Reshaping a minibinder against a bacterial HIT domain protein

The target is a bacterial HIT (histidine triad) domain-containing protein, possibly one domain of a longer chain. Its site is made mostly of loops, with contributions from strands and a helix.

Target sequence: MIDFNQIPKERIIFNNELFFIIKDKFPVSPGHLLIISKGIKKDFFELSLEEKEKLPKMIDKAKQLIKQEYNPDGYNIGMNCGDSAGQTVFHFHCHIIPRYKGDMDNPRGGVRGVIPSKRKY

Starting minibinder, 84 residues: MIYDVPYTEEDLDALRGVAAFFMGKRPDEVSNEEVLEAIREKISNPEKLRALEEKAEELEREGKSFARYLVTFFIMKALELGLR

The two are predicted to dock like this:
């Protein structure tokens, strides 16, 4: 387990026994949040069964927290697992990225855009 | 004190990802010796050295692990930097 008590409380938007939520310091969109494991795990596949089972409720909680301050029209939810998928920080974090009508010209494809030439089909 | 930290194997495994990030390498390319060297280099920064020494003394008085403090500190720092 990380030493959760050393993290400045003003950084923590929500926490429970397994996870905590912070604002992304370099948000992709207004209200971009990170769900971070308290357990020292490199990615989603290293999460325990309990952590995997509890993550969906944390995603719901993140959405509730975003809606307190923002009014998004949609969400992208994702994790980078491994350096080949663009992971640069090898500690589990799940991105919750609010989306707004008009935030890009053509958002069709969504997460397919991780390979830009394959986004459109 | 801060250069002679008794890292556990779990601490080194956690720091391997952070060390790999700072070195621009994959975690499986980083030896335990390289993890220690990378972390020692980062904590030797003169601007931060005094604050780290004060924190180590504070944690010692509280009976808490400075190694685990460093693990947490560098994970959070890497999350902050790696999101750029």
């Amino acid at each position: 387990m990380i030493d959760f008590n050393q993290i400045p409380k003003e950084r923590i938007i929500f926490n429970n026994e397994l996870f905590f939520i912070i604002k992304d310091k370099f948000p992709v969109s207004p209200g971009h949040l990170l769900i971070i494991s308290k357990g020292i795990k490199k990615d989603f596949f290293e999460l325990s069964l309990e952590e995997k089972e509890k993550l969906p409720k944390m995603i719901d909680k993140a959405k509730q927290l975003i809606k307190q301050e923002y009014n998004p029209d949609g969400y992208n939810i994702g994790m980078n697992c491994g350096d080949s998928a663009g992971q640069t920080v090898f500690h589990f974090h799940c991105h919750i990225i609010p989306r707004y009508k008009g935030d890009m010209d053509n958002p069709r494809g969504g997460v397919r855009g991780v390979i830009p030439s394959k986004r459109k089909y | 004190m801060i250069y002679d930290v008794p890292y556990t194997e779990e601490d080194l495994d956690a720091l391997r990802g952070v060390a790999a990030f700072f070195m621009g390498k994959r975690p499986d390319e980083v030896s335990n010796e390289e993890v220690l060297e990378a972390i020692r280099e980062k904590i030797s920064n003169p601007e931060k050295l005094r604050a780290l020494e004060e924190k180590a003394e504070e944690l010692e008085r509280e009976g808490k692990s400075f190694a685990r403090y460093l693990v947490t500190f560098f994970i959070m720092k890497a999350l902050e930097l790696g999101l750029r």

The site combines nonpolar target residues, including Leu34, Ile36 and Val89, with charged ones such as Lys25, Lys42 and Asp83. The starting binder meets it mainly through helix 4, assisted by helix 1 and loops. All structures and outcomes are computed rather than measured, with each change's effect inferred from a predicted interface. Every change is in the binder, and each trial is built on and compared with the best design so far.

Trial 1. Combining p.Arg68Lys, p.Tyr69Phe and p.Val71Pro in helix 4 is predicted to impair binding severely. Originally, Arg68 hydrogen-bonds to the backbone of target Met1, Tyr69 lies against target Gln6, and Val71 grazes target Ile40. The variant cannot be placed reliably, so its contacts are unknown. Proline lacks the amide hydrogen a helix needs, making it a plausible but unproven cause.

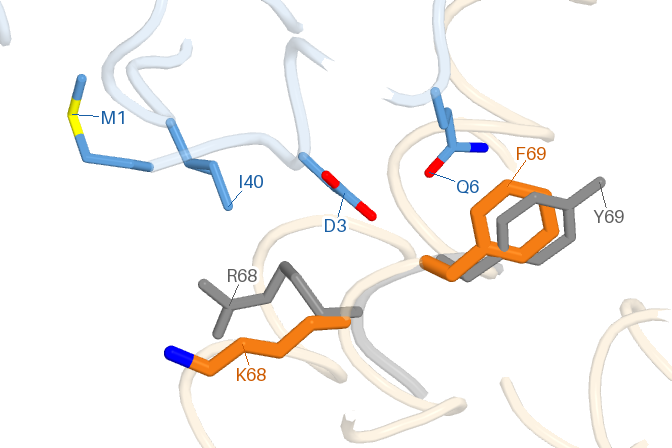
The changes p.Arg68Lys and p.Tyr69Phe are overlaid on the earlier pose near target Met1, Gln6 and Ile40, with old side chains gray, new ones orange and target residues blue. Throughout, dashed lines are the polar contacts of just the one model drawn; the text counts only contacts that most of the models share.

Trial 2. With p.Glu62Arg in helix 3 and p.Ile75Arg and p.Glu80Tyr in helix 4, predicted binding is greatly reduced. Glu62 has no stable partner, but Ile75 rests on target His91 and Glu80 forms a salt bridge with target Lys25. No dependable pose emerges. Adding charge at a nonpolar contact while removing it from an ion pair could explain the loss.

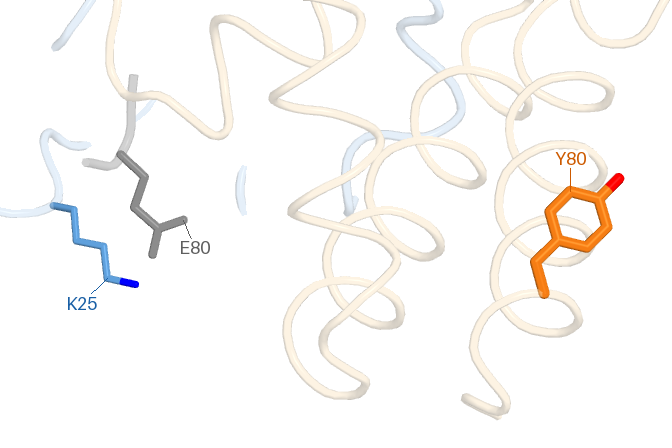
The change p.Glu80Tyr is overlaid on the earlier pose beside target Lys25.

Trial 3. The set p.Thr72Lys, p.Ile75Leu and p.Arg84Val is strongly disfavored by the calculation. Thr72 fits against target Ile2, Asp3 and Gln6, Ile75 meets target His91, and the terminal Arg84 leans on target Phe26. The new arrangement is uncertain, though a long lysine may not fit where threonine approaches the target's backbone.

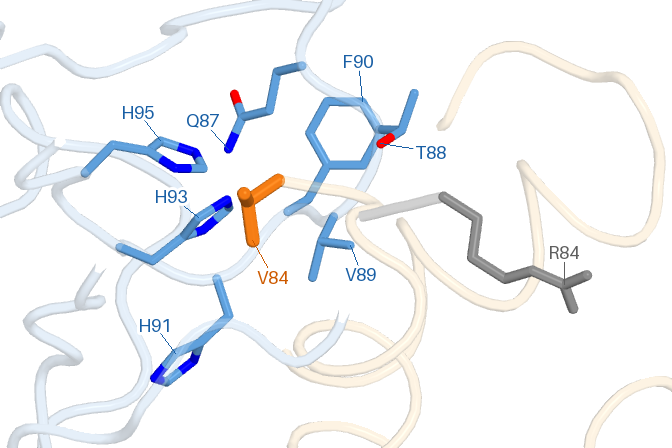
The change p.Arg84Val is overlaid on the earlier pose with target Thr88, Val89 and His93.

Trial 4. Together, p.Tyr69Asn, p.Ala78Leu and p.Gly82Asn are expected to hurt considerably. Besides altering the residue against target Gln6, they enlarge two small ones: Ala78, which sits on target Val89, and Gly82, which skims target Thr88 and Val89 from the final loop. Crowding is possible, but there is no trustworthy pose to show it.

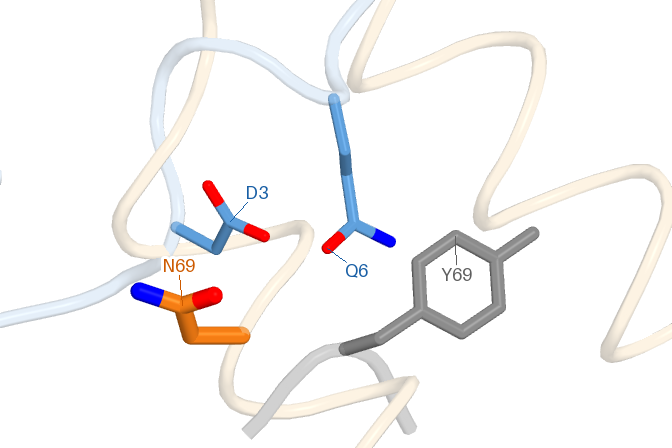
The change p.Tyr69Asn is overlaid on the earlier pose near target Asp3 and Gln6.

Trial 5. Introducing p.Gly17Gln in helix 1 with p.Thr72Leu and p.Met76Asn in helix 4 sharply reduces predicted binding. Beforehand, Gly17 brushes target Phe90, Thr72 hydrogen-bonds to the backbone of target Asp3, and Met76 contacts target Ile7 and Phe20. The variant's placement is unresolved. Leucine cannot supply threonine's hydroxyl, and glutamine may need more room than glycine leaves.

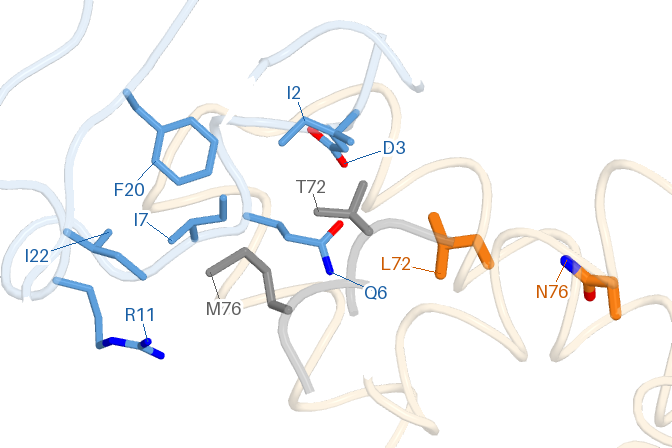
The changes p.Thr72Leu and p.Met76Asn are overlaid on the earlier pose near target Asp3, Ile7 and Phe20.

Trial 6. After p.Ala14Arg, p.Thr72Ser and p.Leu79Ile, predicted binding is essentially unchanged. On helix 1, Arg14 keeps alanine's contact with target Ile40, reaches target Lys42 and pairs with target Glu46. However, Ser72 only grazes threonine's partners, and Ile79 retains target Ile36 while losing Val89 and His93. The pose shifts, and gains may offset losses. The starting design remains the best so far.

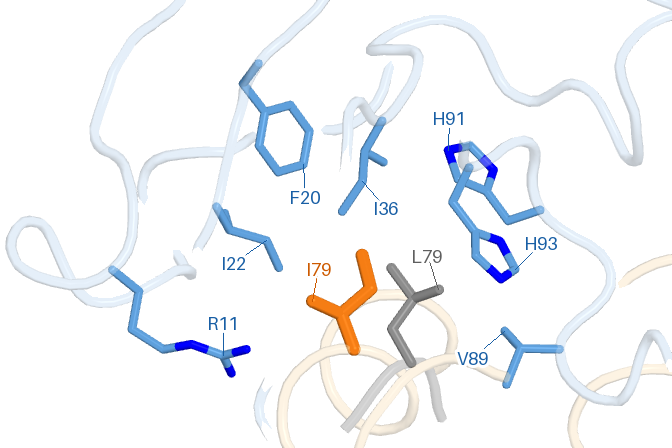
The change p.Leu79Ile is shown with target Ile36, Val89, His91 and His93.

Trial 7. The combination p.Met76Gly, p.Leu81Glu and p.Leu83Pro is predicted to improve binding greatly. In the final loop, Leu83 makes only glancing contacts, whereas Pro83 settles against target Leu34, Val89 and His93. Its compact, rigid ring plausibly suits this largely nonpolar patch. Gly76 gives up methionine's packing, perhaps letting helix 4 reseat, while Glu81 lightly touches target Lys25 and Phe26, where leucine had no steady contact. As the pose shifts, binder Asp13 gains a salt bridge with target Lys42, and binder Arg68 and Tyr69 lose their hydrogen bonds. No change can be credited alone, and all three are carried forward.

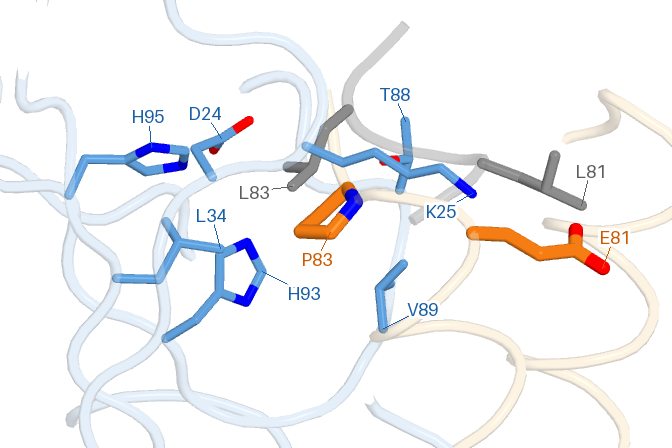
The changes p.Leu83Pro and p.Leu81Glu are shown with target Lys25, Leu34, Val89 and His93.

Trial 8. Adding p.Ala14His, p.Arg68Glu and p.Thr72Ser is favored by the calculation. Ala14 has no lasting contact in the shifted pose, but the larger His14 reaches target Ile40 and Lys42. Thr72 lies against target Met1 and Ile2, with a backbone hydrogen bond to Asp3; Ser72 instead uses its hydroxyl to bond to the backbones of target Met1 and Asp3. Position 68 engages the target neither before nor after, and binder Phe73 gains a backbone hydrogen bond to target Gln6. The new packing and bonding may share the credit. All three changes join the best design so far.

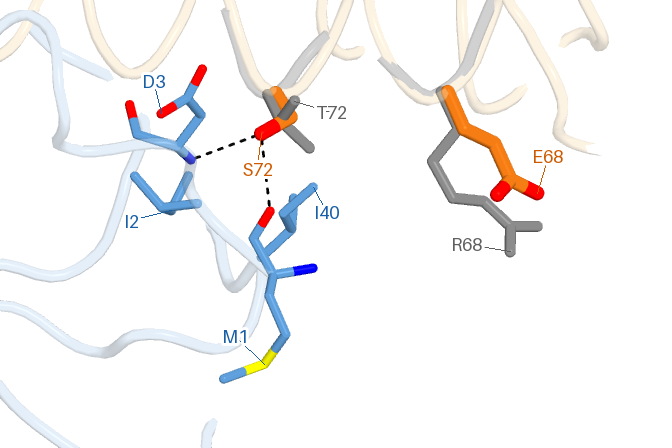
The changes p.Thr72Ser and p.Arg68Glu are shown with target Met1, Ile2, Asp3 and Ile40.

Trial 9. Making p.Asp28Ser in a loop, p.Lys48Val in helix 3 and p.Lys77Leu in helix 4 leaves predicted binding about the same. The first two positions lack steady contacts, and either residue at 77 merely brushes target Gln6, which probably explains the indifference. Binder Tyr69 gains a hydrogen bond as Phe73 loses one. The changes are not kept.

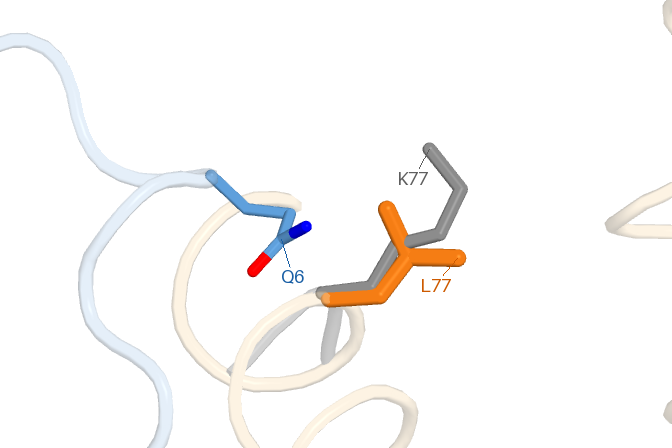
The change p.Lys77Leu is shown beside target Gln6.

Trial 10. The helix 4 changes p.Tyr69Phe, p.Ile75Arg and p.Glu81Phe are expected to hurt badly. Tyr69 and Glu81 touch the target only lightly, while Ile75 nestles against target Ile2 and His91. As in trial 2, a variant carrying Arg75 has no reliable pose, suggesting that a long, charged side chain fits poorly there.

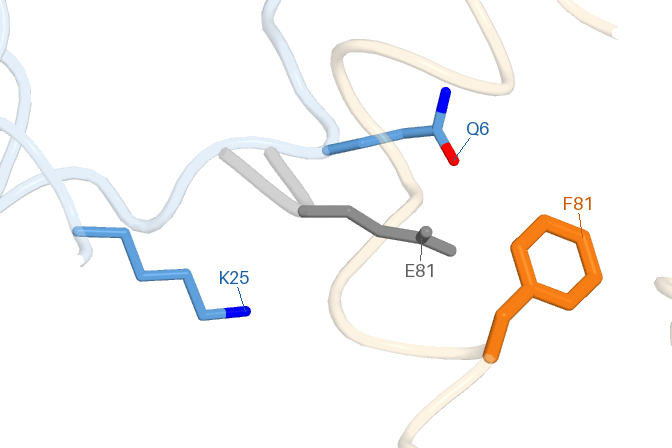
The change p.Glu81Phe is overlaid on the earlier pose near target Gln6 and Lys25.

Trial 11. With p.Glu80Tyr, p.Gly82Tyr and p.Pro83Leu, predicted binding falls steeply. Glu80 contacts target Gln6 and Ile7, bonds through its backbone to target Arg11 and Lys25, and pairs with that lysine's charge; Tyr80 meets only target Pro8. Tyr82 reaches target Val89, which binder Ala78 loses. Leu83 leaves proline's patch for target Arg11 and Ile22. The new contacts apparently cannot replace the old network.

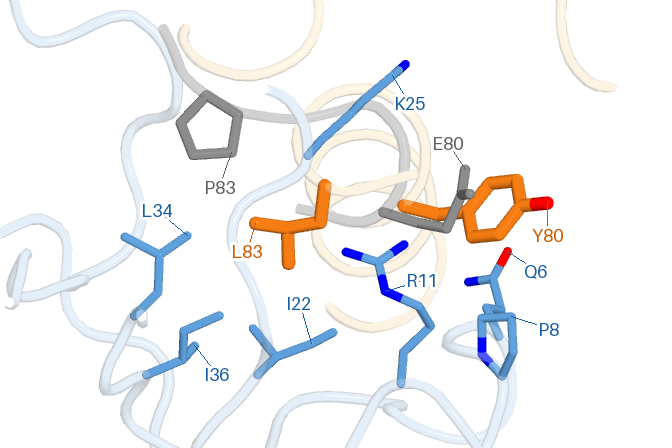
The changes p.Pro83Leu and p.Glu80Tyr appear with target Pro8, Arg11, Ile22 and Lys25, with the old binder overlaid on the new pose.

Trial 12. The calculation, given p.Tyr69Met, p.Ala78Leu and p.Glu80Ala, strongly disfavors the result. Tyr69 only skims target Asp3, so the other changes are likelier causes: leucine may crowd target Val89, and alanine cannot form a salt bridge with target Lys25. No credible pose is available to check either idea.

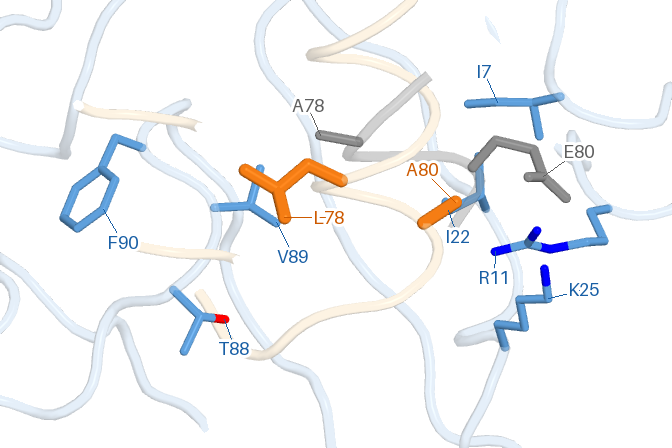
The changes p.Glu80Ala and p.Ala78Leu are overlaid on the earlier pose near target Arg11, Lys25 and Val89.

Trial 13. Together, p.Phe21Ile, p.Tyr69Trp and p.Ala78Leu are predicted to impair binding heavily. From helix 1, Phe21 covers target Thr88 and Val89, a span that isoleucine may not match. The new contacts are undetermined, as in both earlier variants with Leu78. That repetition suggests limited room beside target Val89, although position 69 also changes each time.

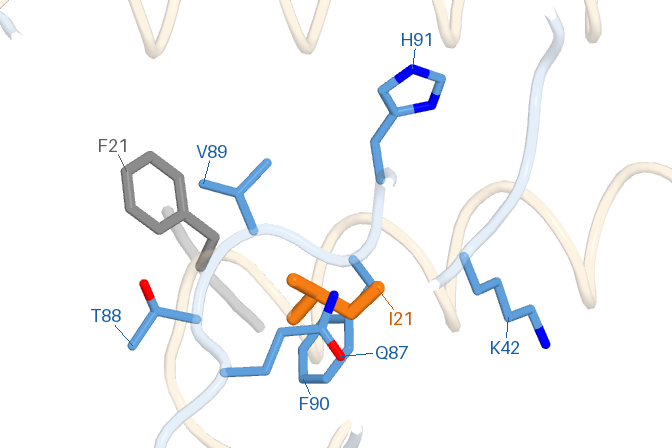
The change p.Phe21Ile is overlaid on the earlier pose near target Thr88, Val89 and Phe90.

Trial 14. After p.Gly17Gln, p.Pro27Ile and p.Phe73Ser, predicted binding is much reduced. Gly17 lies close to target Thr88 and Phe90, the loop residue Pro27 rests on target Asp83 and Phe90, and Phe73 meets target Gln6. The variant cannot be positioned with confidence. Extra bulk near target Phe90 and the loss of an aromatic ring could both contribute.

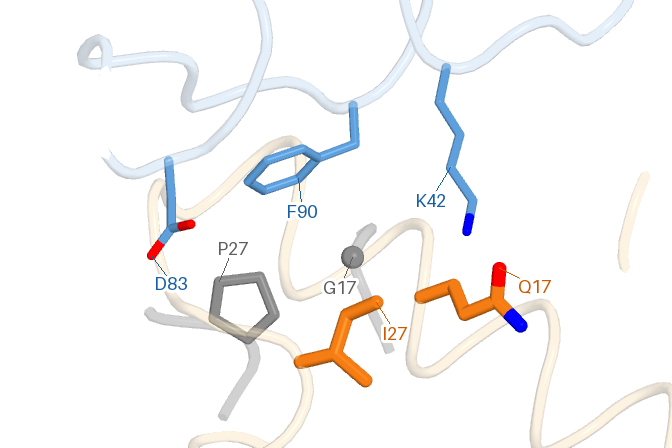
The changes p.Gly17Gln and p.Pro27Ile are overlaid on the earlier pose near target Lys42, Asp83 and Phe90.

Trial 15. The set p.Val71Ile, p.Gly82Phe and p.Pro83Leu is expected to hurt substantially. Ile71 meets target Ile40 more fully than valine does, but Phe82 finds no stable partner, and Leu83 keeps only target Leu34 from proline's patch. Binder Ala78 and Leu79 also lose target Val89 and His91, respectively. Altering the final loop seems to unsettle the adjoining helix.

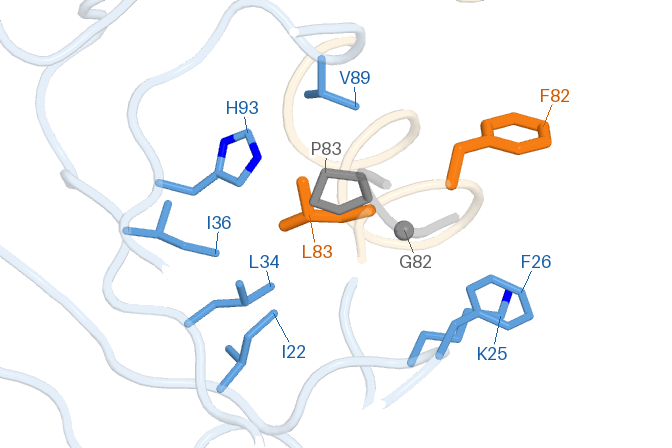
The changes p.Pro83Leu and p.Gly82Phe are shown with target Phe26, Leu34, Val89 and His93.

Trial 16. Combining p.Asp13Glu, p.Arg26Lys and p.Glu81His is heavily disfavored by the calculation. Asp13 in helix 1 and Arg26 in the following loop form salt bridges with target Lys42 and Asp83, respectively. Both bridges vanish although the charges are preserved, so reach and geometry appear to matter. His81 grazes the same residues as glutamate, and binder His14 loses target Lys42.

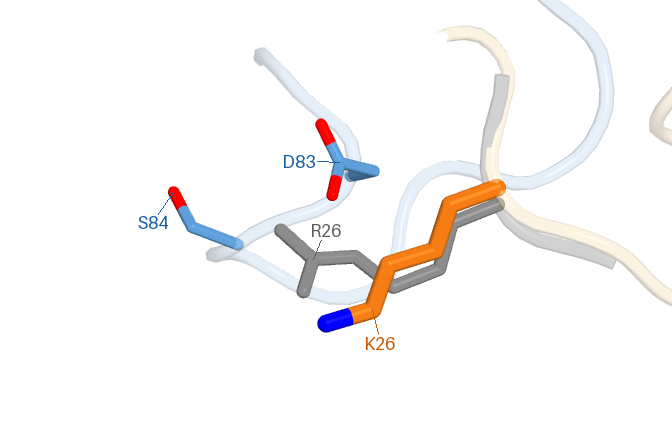
The change p.Arg26Lys is shown with target Asp83 and Ser84.

Trial 17. With p.Asp13Gly, p.Ile75Ala and p.Glu80Asp, predicted binding drops sharply. All three shorten side chains that engage the target, and no convincing pose results. Glycine cannot pair with target Lys42, alanine offers less surface to target Ile2 and His91, and aspartate may fall short of target Lys25.

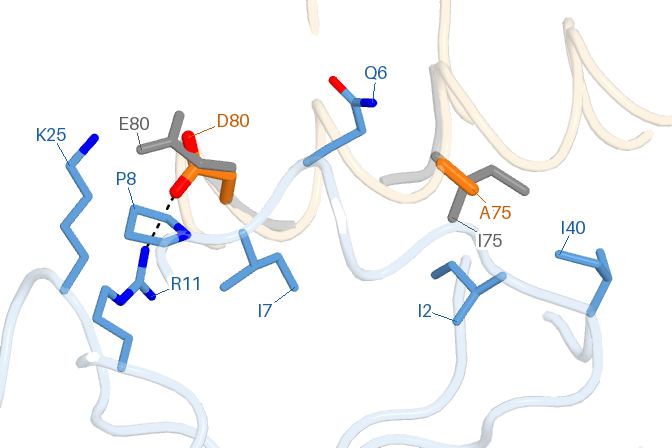
The changes p.Glu80Asp and p.Ile75Ala are overlaid on the earlier pose near target Ile2, Arg11 and Lys25.

Trial 18. The changes p.Tyr69Leu, p.Glu80Leu and p.Pro83Asp are predicted to impair binding greatly. Leu69 loses a faint contact with target Asp3. Leu80 still lies against target Gln6 and Ile7 but no longer engages Lys25. Asp83 hydrogen-bonds to target Thr88 and His93 while abandoning Leu34 and Val89. These bonds apparently do not repay the lost salt bridge and nonpolar packing.

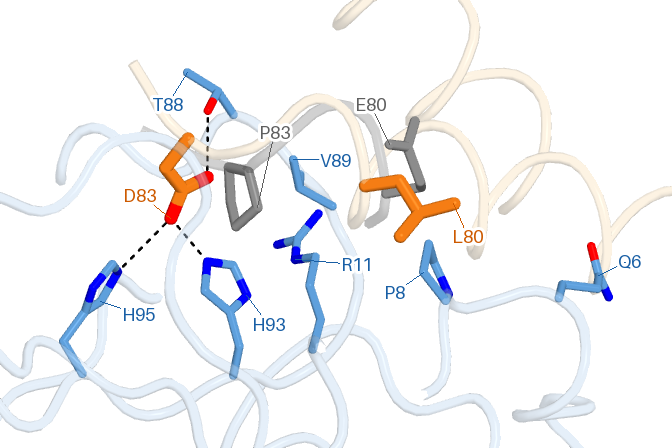
The changes p.Glu80Leu and p.Pro83Asp are shown with target Gln6, Arg11, Thr88 and His93.

The best design overall comes from trial 8, with predicted binding far better than the start and a confidently modelled interface. It carries p.Ala14His, p.Arg68Glu, p.Thr72Ser, p.Met76Gly, p.Leu81Glu and p.Leu83Pro.

Final sequence: MIYDVPYTEEDLDHLRGVAAFFMGKRPDEVSNEEVLEAIREKISNPEKLRALEEKAEELEREGKSFAEYLVSFFIGKALEEGPR

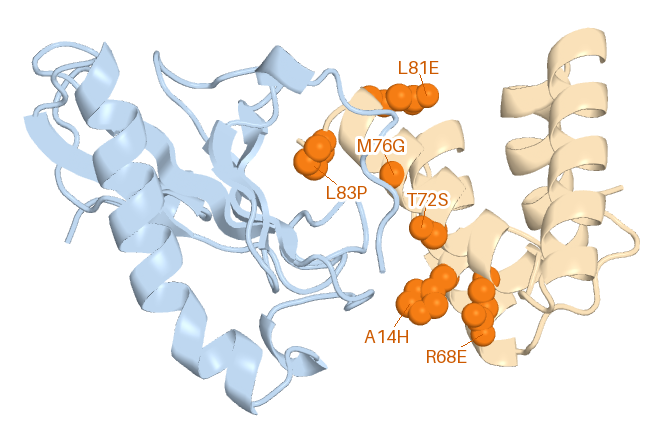
The whole final complex is shown with the target pale blue, the binder pale orange and side chains that differ from the start as orange spheres.

Because changes come in groups, the preferences at single positions remain inferences. The predictions favor a closely fitted nonpolar center: binder Ile75 against target Ile2 and His91, and binder Phe21, Ala78, Leu79 and Pro83 around target Val89, in a pose that accommodates glycine at binder position 76.

Around that center, they favor polar side chains of suitable length. Binder Asp13, Arg26 and Glu80 pair with target Lys42, Asp83 and Lys25, respectively. A small hydroxyl-bearing residue at binder position 72 meets the target's N-terminal backbone, and binder His14 reaches target Ile40 and Lys42. The predictions disfavor combinations that add bulk at binder positions 17, 72, 78 or 82, put proline within helix 4, replace Ile75 or Pro83, or swap the salt-bridging residues, even for others of the same charge.